# Mutations in a minibinder against YwnH

A leucine projecting from a helix, with a loop methionine nearby and charged residues around it, marked the binding site on YwnH, a putative phosphinothricin acetyltransferase from Bacillota. A helical minibinder of 79 residues was modelled against this surface. All structures and binding outcomes described here were computed, and none came from an experiment.

Target sequence: MEIRLVEERDYLRVLEILNESIAARKFTAQLSPATMEMRKDWFIHHSAPRHPMYVAEVDGKVVGWVTLTEFRAGREGFRFTSEISYYLDSHFHRQGIGSMLMQRAIEAAREIGFKNLVAVVFDTNISSRKLVKKHGFRLWGHMPEAVDIDGNLIGCDYWGLKIEK

Starting binder sequence: SEEAERVLDELFERMSIQQERIIAFVRETGVKSYNPDVLAAASSSSNSPEIRAQREQLRRDQEESAELVRRYQELKAAQ

Predicted starting complex, target first:
Amino acid sequence: MEIRLVEERDYLRVLEILNESIAARKFTAQLSPATMEMRKDWFIHHSAPRHPMYVAEVDGKVVGWVTLTEFRAGREGFRFTSEISYYLDSHFHRQGIGSMLMQRAIEAAREIGFKNLVAVVFDTNISSRKLVKKHGFRLWGHMPEAVDIDGNLIGCDYWGLKIEK
Amino acid sequence: SEEAERVLDELFERMSIQQERIIAFVRETGVKSYNPDVLAAASSSSNSPEIRAQREQLRRDQEESAELVRRYQELKAAQ
């Protein structure tokens, strides 16, 4: 199993994993399938050293990925805070891959010079809550009923990690 | 380089067409994967000429995208 920077050959597989999560209706506020047209600029954004995307590869197949993104872009006071987002192929849950992706992203954030990471997680997403808590994230904020998933109102949690040198 | 940028633009356009075909194939067949490697390689439980033709097109799409990736990477390596 290998964790490496994303390459262009991975782009369609990255979207397949995201679209599986979108269809599941319990991991992301995006409701429509992610298309290559929508995500072209997103892939270009994550080719920059400050905004990396890493993929987890098992037996030559990408099974998960993690990104570091600007938190509230355009707000200069947040320049040392990054949002971490991660997604796994459903067949590869509970194999430690999420922890390995999380650890690699935390290491990258330190190398880049970020002082804080924020994970935005549905309050119903028990697995993601356990993962971020395992990696030292603490609950920094809660938005009750902020997300509407097909008429079902779900709360949104902001989990934060201060990055020590 | 200007040529690397043109190849990258063509790659995004090619991948967009490929993804549209993958989404349509998944919708039509009900298969439980969007993974192009799985879709192109899978033995069909159906022998319909339409499904076979779609699978062959998916194989061609993969080959075309892979070629553009290789060319882009060669151009980037030459910098």

Each variant was made from the best design so far, called the baseline, and compared with it. Mutations were always in the binder.

1. Tyr34 to Phe was combined with Ser43 to Ala. Tyr34, in a binder loop, lay against target Glu16 and hydrogen-bonded to it through the backbone, while Ser43 in helix 2 had no lasting target contact. The calculation strongly favored the variant, which became the baseline. Phe34 kept both interactions, and Ala43 stayed off the target. Shedding the hydroxyl may have made the ring easier to bury, but the contacts did not explain the gain, and neither mutation was tested alone.

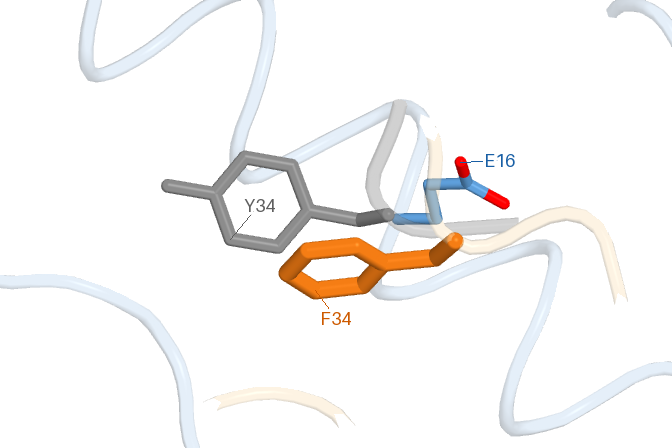
Tyr34 to Phe beside target Glu16, with the old side chain gray, the new one orange and the target's residues blue. These views use one predicted model apiece and draw its polar contacts as dashes; the text follows the consensus of the predictions, so the two can differ.

2. Phe34 to Pro replaced the ring resting on target Glu16. This was predicted to weaken binding greatly, and no reliable bound arrangement emerged. Proline lacks both an aromatic face and a backbone NH, and it restricts loop shape, any of which could have mattered.

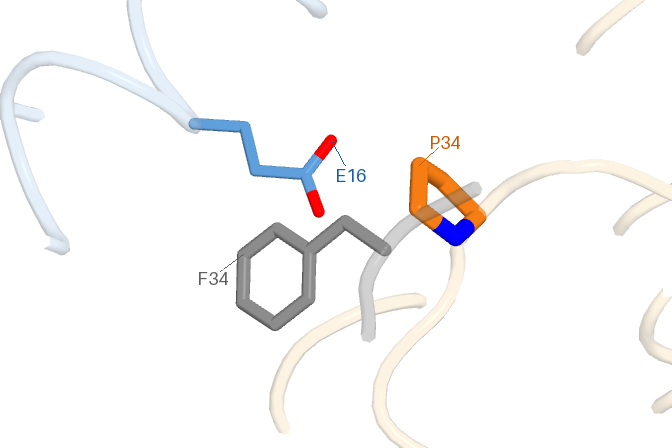
Phe34 to Pro, laid onto the baseline pose, with target Glu16.

3. Gln18 to Arg and Gln19 to Lys changed neighbors in helix 1. Both glutamines touched target Leu12, and Gln19 also met target Thr35 and hydrogen-bonded to the backbone of Ala34 and Met36. The pair was heavily disfavored by the calculation. The binder could not be placed with confidence, perhaps because positive charges suited the nonpolar surface around Leu12 poorly.

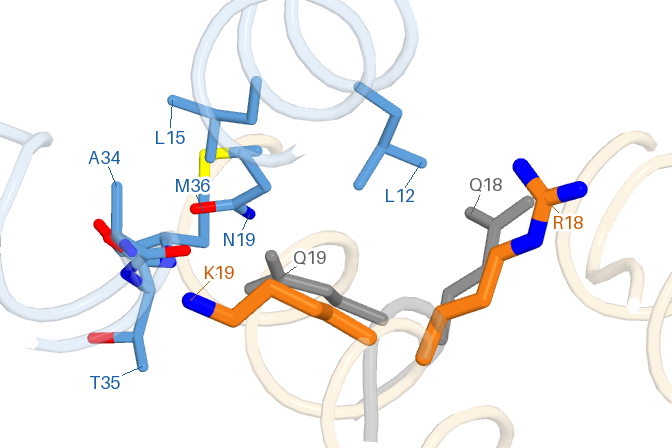
Gln18 to Arg and Gln19 to Lys, laid onto the baseline pose, near target Leu12, Ala34, Thr35 and Met36.

4. Gln19 to Lys was made alone, at the position between target Leu12 and the target loop from Ala34 to Met36. Predicted binding fell sharply, again without a dependable pose. The lysine was therefore enough to cause the loss, probably because its charge would have been partly buried. The effect of Arg18 remained unknown.

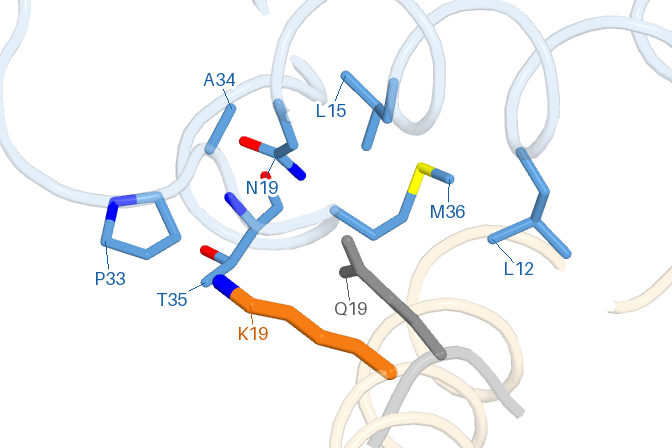
Gln19 to Lys, laid onto the baseline pose, among target Leu12, Leu15, Asn19 and Pro33 through Met36.

5. Phe34 to Arg exchanged the ring on target Glu16 for a flexible, positive side chain. The calculation strongly disfavored it and found no convincing complex. Although arginine can pair with glutamate, this position apparently needed the ring more than a complementary charge.

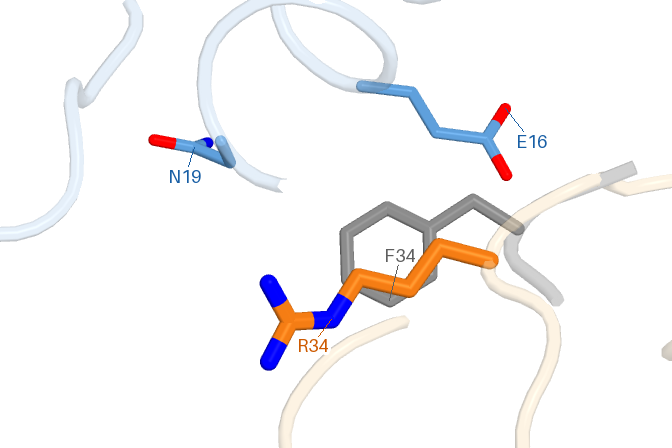
Phe34 to Arg, laid onto the baseline pose, with target Glu16 and Asn19.

6. Asn35 to Asp altered a loop residue that only grazed target Glu16 and Lys61 in the baseline. The mutation was predicted to strengthen binding and was carried forward. Asp35 formed a salt bridge with target Lys61. Because aspartate is nearly the same shape as asparagine, the added charge was the likely source of the gain.

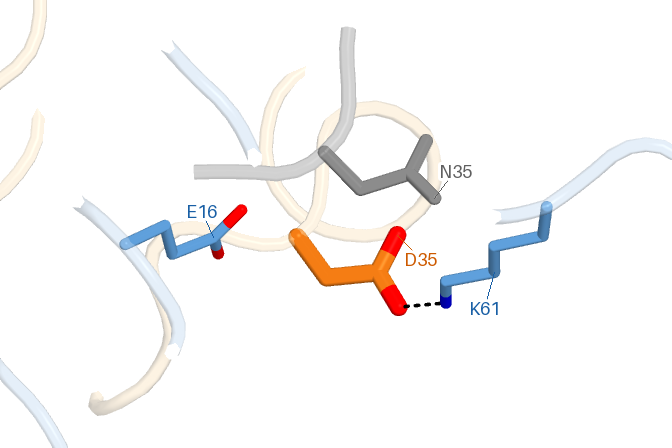
Asn35 to Asp with target Glu16 and Lys61.

7. Ser16 to Lys and Gln18 to Arg replaced helix 1 residues lying against target Met36 and Leu12, respectively. The variant was strongly disfavored by the calculation, and its placement was uncertain. Long, charged side chains may have disturbed the fit on this nonpolar patch, though their effects could not be separated.

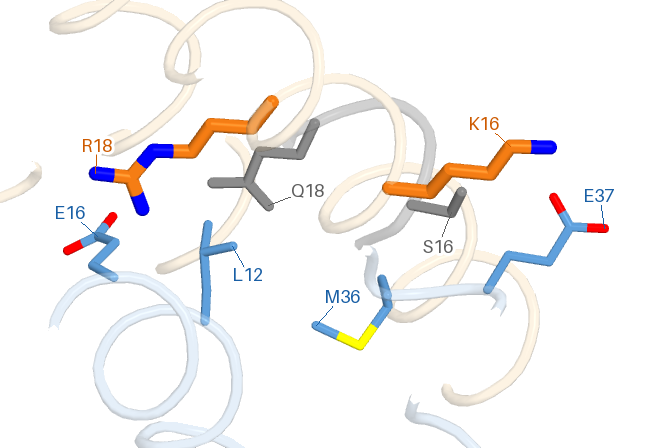
Ser16 to Lys and Gln18 to Arg with target Leu12, Glu16, Met36 and Glu37.

8. Leu8 to Asn accompanied Met15 to Val in helix 1. Leu8 only brushed target Glu8, whereas Met15 nestled against target Tyr11, Leu12 and Met36. Much weaker binding was predicted, with no trustworthy pose. Valine probably could not reach as far as methionine, and both new residues are poorer helix formers, so either mutation could have contributed.

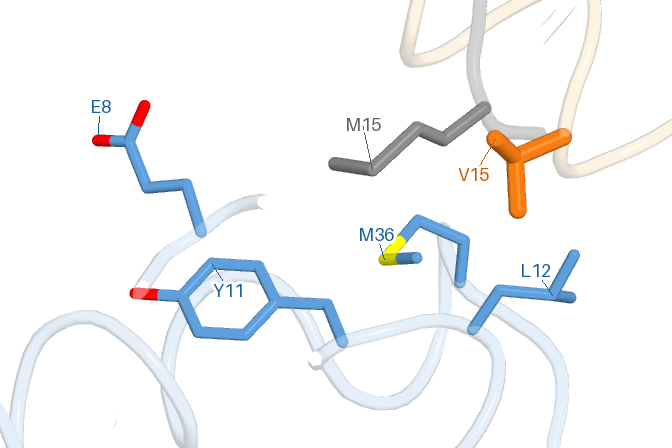
Met15 to Val with target Glu8, Tyr11, Leu12 and Met36.

9. Ser33 to Val changed a loop residue in glancing contact with target Glu16. The calculation disfavored it by a wide margin. Val33 made no persistent target contact, and its neighbor Phe34 lost the backbone hydrogen bond to Glu16. The branched side chain may have distorted the loop, which would explain how a residue with so little contact mattered so much.

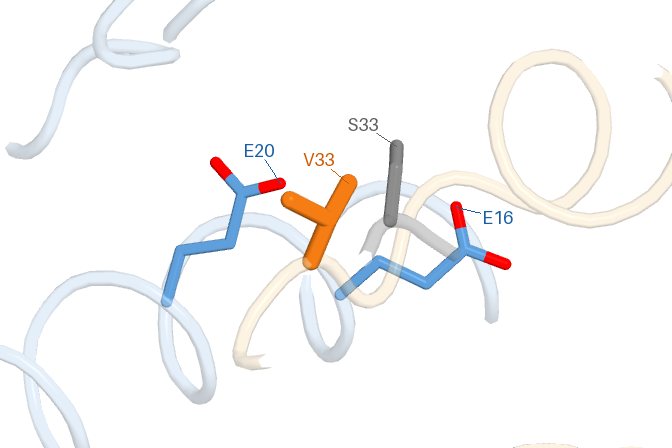
Ser33 to Val with target Glu16 and Glu20.

10. Gln19 to Ile was paired with Asp35 to Lys. Gln19 touched target Leu12 and Thr35 and bonded to the target loop's backbone, while Asp35 bridged to target Lys61. The variant was predicted to weaken binding greatly. In a shifted pose, Ile19 met target Leu12 and Leu15, and Lys35 formed salt bridges with target Glu20 and Asp89, hydrogen-bonded to Ser90 and leaned on His91. Binder Leu8, Ile23 and Phe34 gained contacts, while Asp9, Leu11 and Phe12 lost some. The new salt bridges apparently did not repay what was lost, but neither mutation could be blamed alone.

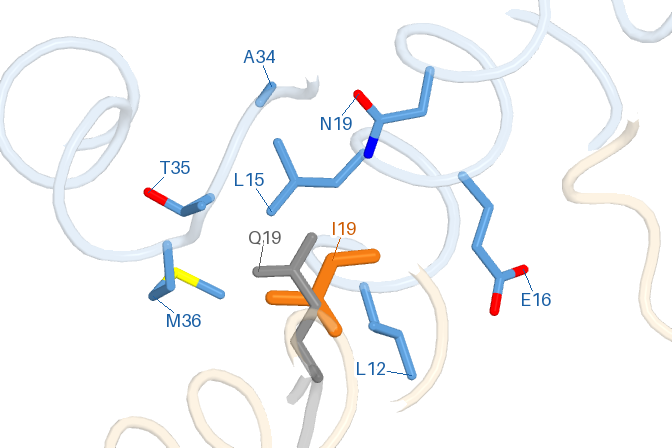
Gln19 to Ile with target Leu12, Leu15 and Ala34 through Met36.

11. Asp9 to Arg in helix 1 came with Gln73 to Lys in helix 3. Asp9 had a salt bridge with target Lys40, and Gln73 a hydrogen bond to target Glu8. Predicted binding was essentially unchanged, and the baseline stayed. Arg9 found no stable partner, while Lys73 paired with target Glu7 but sat near the like charge of target Arg9. Gains and losses may have cancelled, or these outlying contacts may have counted for little.

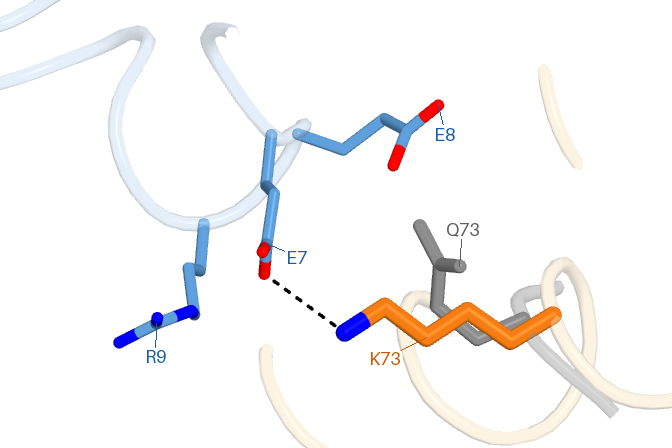
Gln73 to Lys with target Glu7, Glu8 and Arg9.

12. Gln18 to Asp and Phe34 to Leu changed residues resting on target Leu12 and Glu16, respectively. The calculation heavily disfavored the combination. Asp18 hardly reached Leu12, and Leu34 still touched Glu16 but without the backbone hydrogen bond. A poorer fit in either place could have accounted for the result.

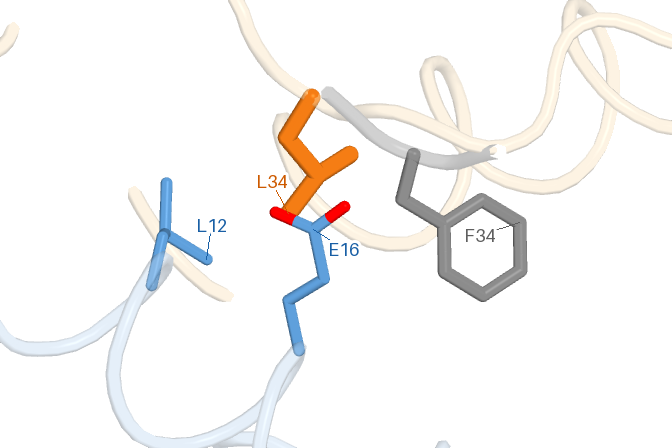
Phe34 to Leu with target Leu12 and Glu16, the old binder laid onto the new pose.

13. Leu11 to Phe and Gln19 to Val were made together in helix 1. Leu11 lay against target Glu8, and Gln19 spanned target Leu12 and the loop around Thr35. A large loss of binding was predicted, and the model settled on no reliable complex. Phenylalanine may have been too bulky, or valine too short and too poorly suited to a helix.

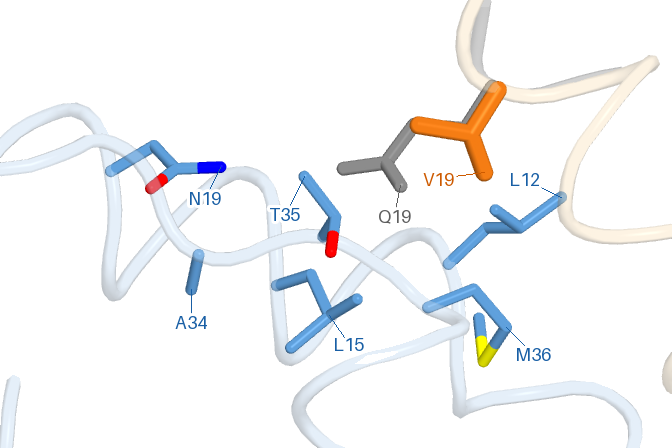
Gln19 to Val, laid onto the baseline pose, with target Leu12, Leu15 and Ala34 through Met36.

14. Ser16 to Lys was combined with Gln73 to Glu. Ser16 touched target Met36, and Gln73 hydrogen-bonded to target Glu8. The variant was disfavored by the calculation. Lys16 formed a salt bridge with target Glu37, but Glu73 held no contact. Binder Asp37 gained a bridge to target Lys61, while binder Asp35 approached the like charge of target Asp89 and Phe34 lost its backbone hydrogen bond. These costs seemed to outweigh the new ion pairs.

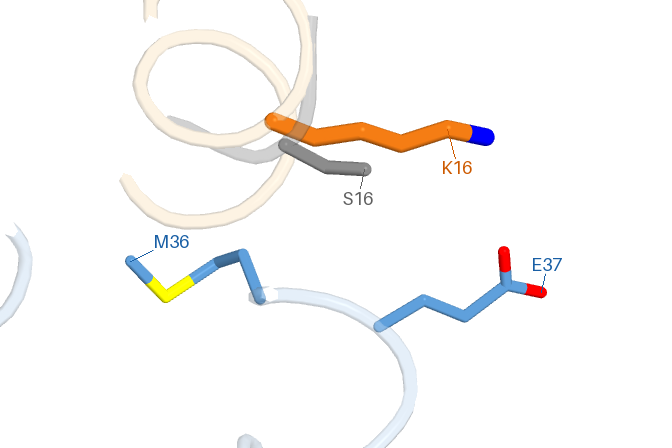
Ser16 to Lys with target Met36 and Glu37.

15. Gln19 to Leu came with Arg55 to Gly. Gln19 touched target Leu12 and Thr35 and bonded to the backbone of Ala34 and Met36, while Arg55 in helix 3 had no lasting target contact. The pair was predicted to strengthen binding and became the baseline. Leu19 fitted against target Leu12, Leu15 and Thr35, and Gly55 stayed off the target. Binder Leu8, Met15 and Ile23 gained contacts with target Glu8, Arg9 and Pro33, respectively, while binder Asp9, Leu11 and Phe12 lost theirs with target Lys40, Glu8 and Phe43. Nonpolar packing plausibly more than replaced the hydrogen bonds, and leucine kept the Thr35 contact that isoleucine had lacked. A contribution from Gly55 could not be excluded.

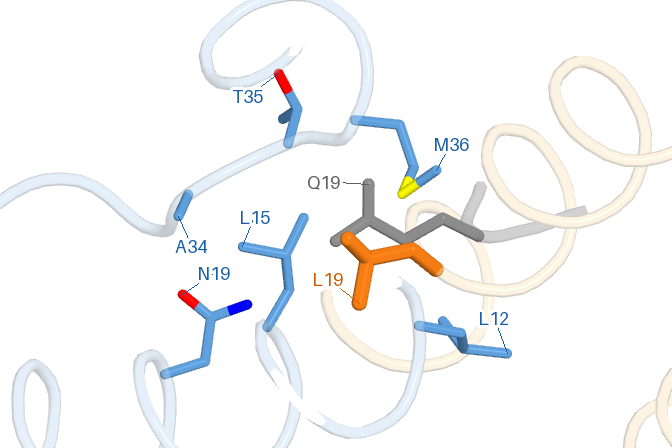
Gln19 to Leu with target Leu12, Leu15, Asn19 and Ala34 through Met36.

Variant 15 was the best design overall, and the calculation favored it strongly over the start. It carried Gln19 to Leu, Tyr34 to Phe, Asn35 to Asp, Ser43 to Ala and Arg55 to Gly.

Final binder sequence: SEEAERVLDELFERMSIQLERIIAFVRETGVKSFDPDVLAAAASSSNSPEIRAQGEQLRRDQEESAELVRRYQELKAAQ

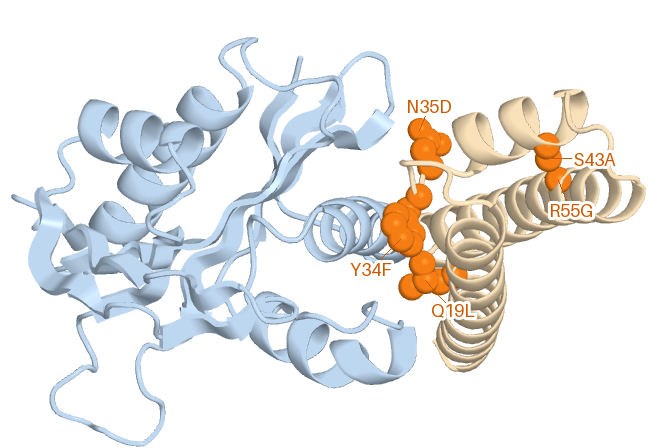
The final complex, with the target pale blue, the binder pale orange and the side chains that differ from the start as orange spheres.

The predictions favored an uncharged face of helix 1 over target Leu12 and Met36, formed by binder Met15, Ser16, Gln18 and Leu19. Binder Leu8, Ile23 and Val69 extended the interface to target Glu8, Pro33 and Arg9. Position 19 did best with leucine and accepted glutamine. Lysine there was strongly disfavored, as were paired mutations that included isoleucine or valine at 19, a charge at 18 or valine at 15.

In and beside the binder loop, the predictions favored serine over valine at 33 and phenylalanine at 34, which finally lay against target Glu16, Asn19, Glu20 and Ala23. Binder Pro36 also touched Glu16, and the aspartates at 35 and 37 paired with target Lys61. The changes to avoid were removing the ring at 34 and crowding charge onto the nonpolar patch, and extra salt bridges did not by themselves ensure stronger predicted binding.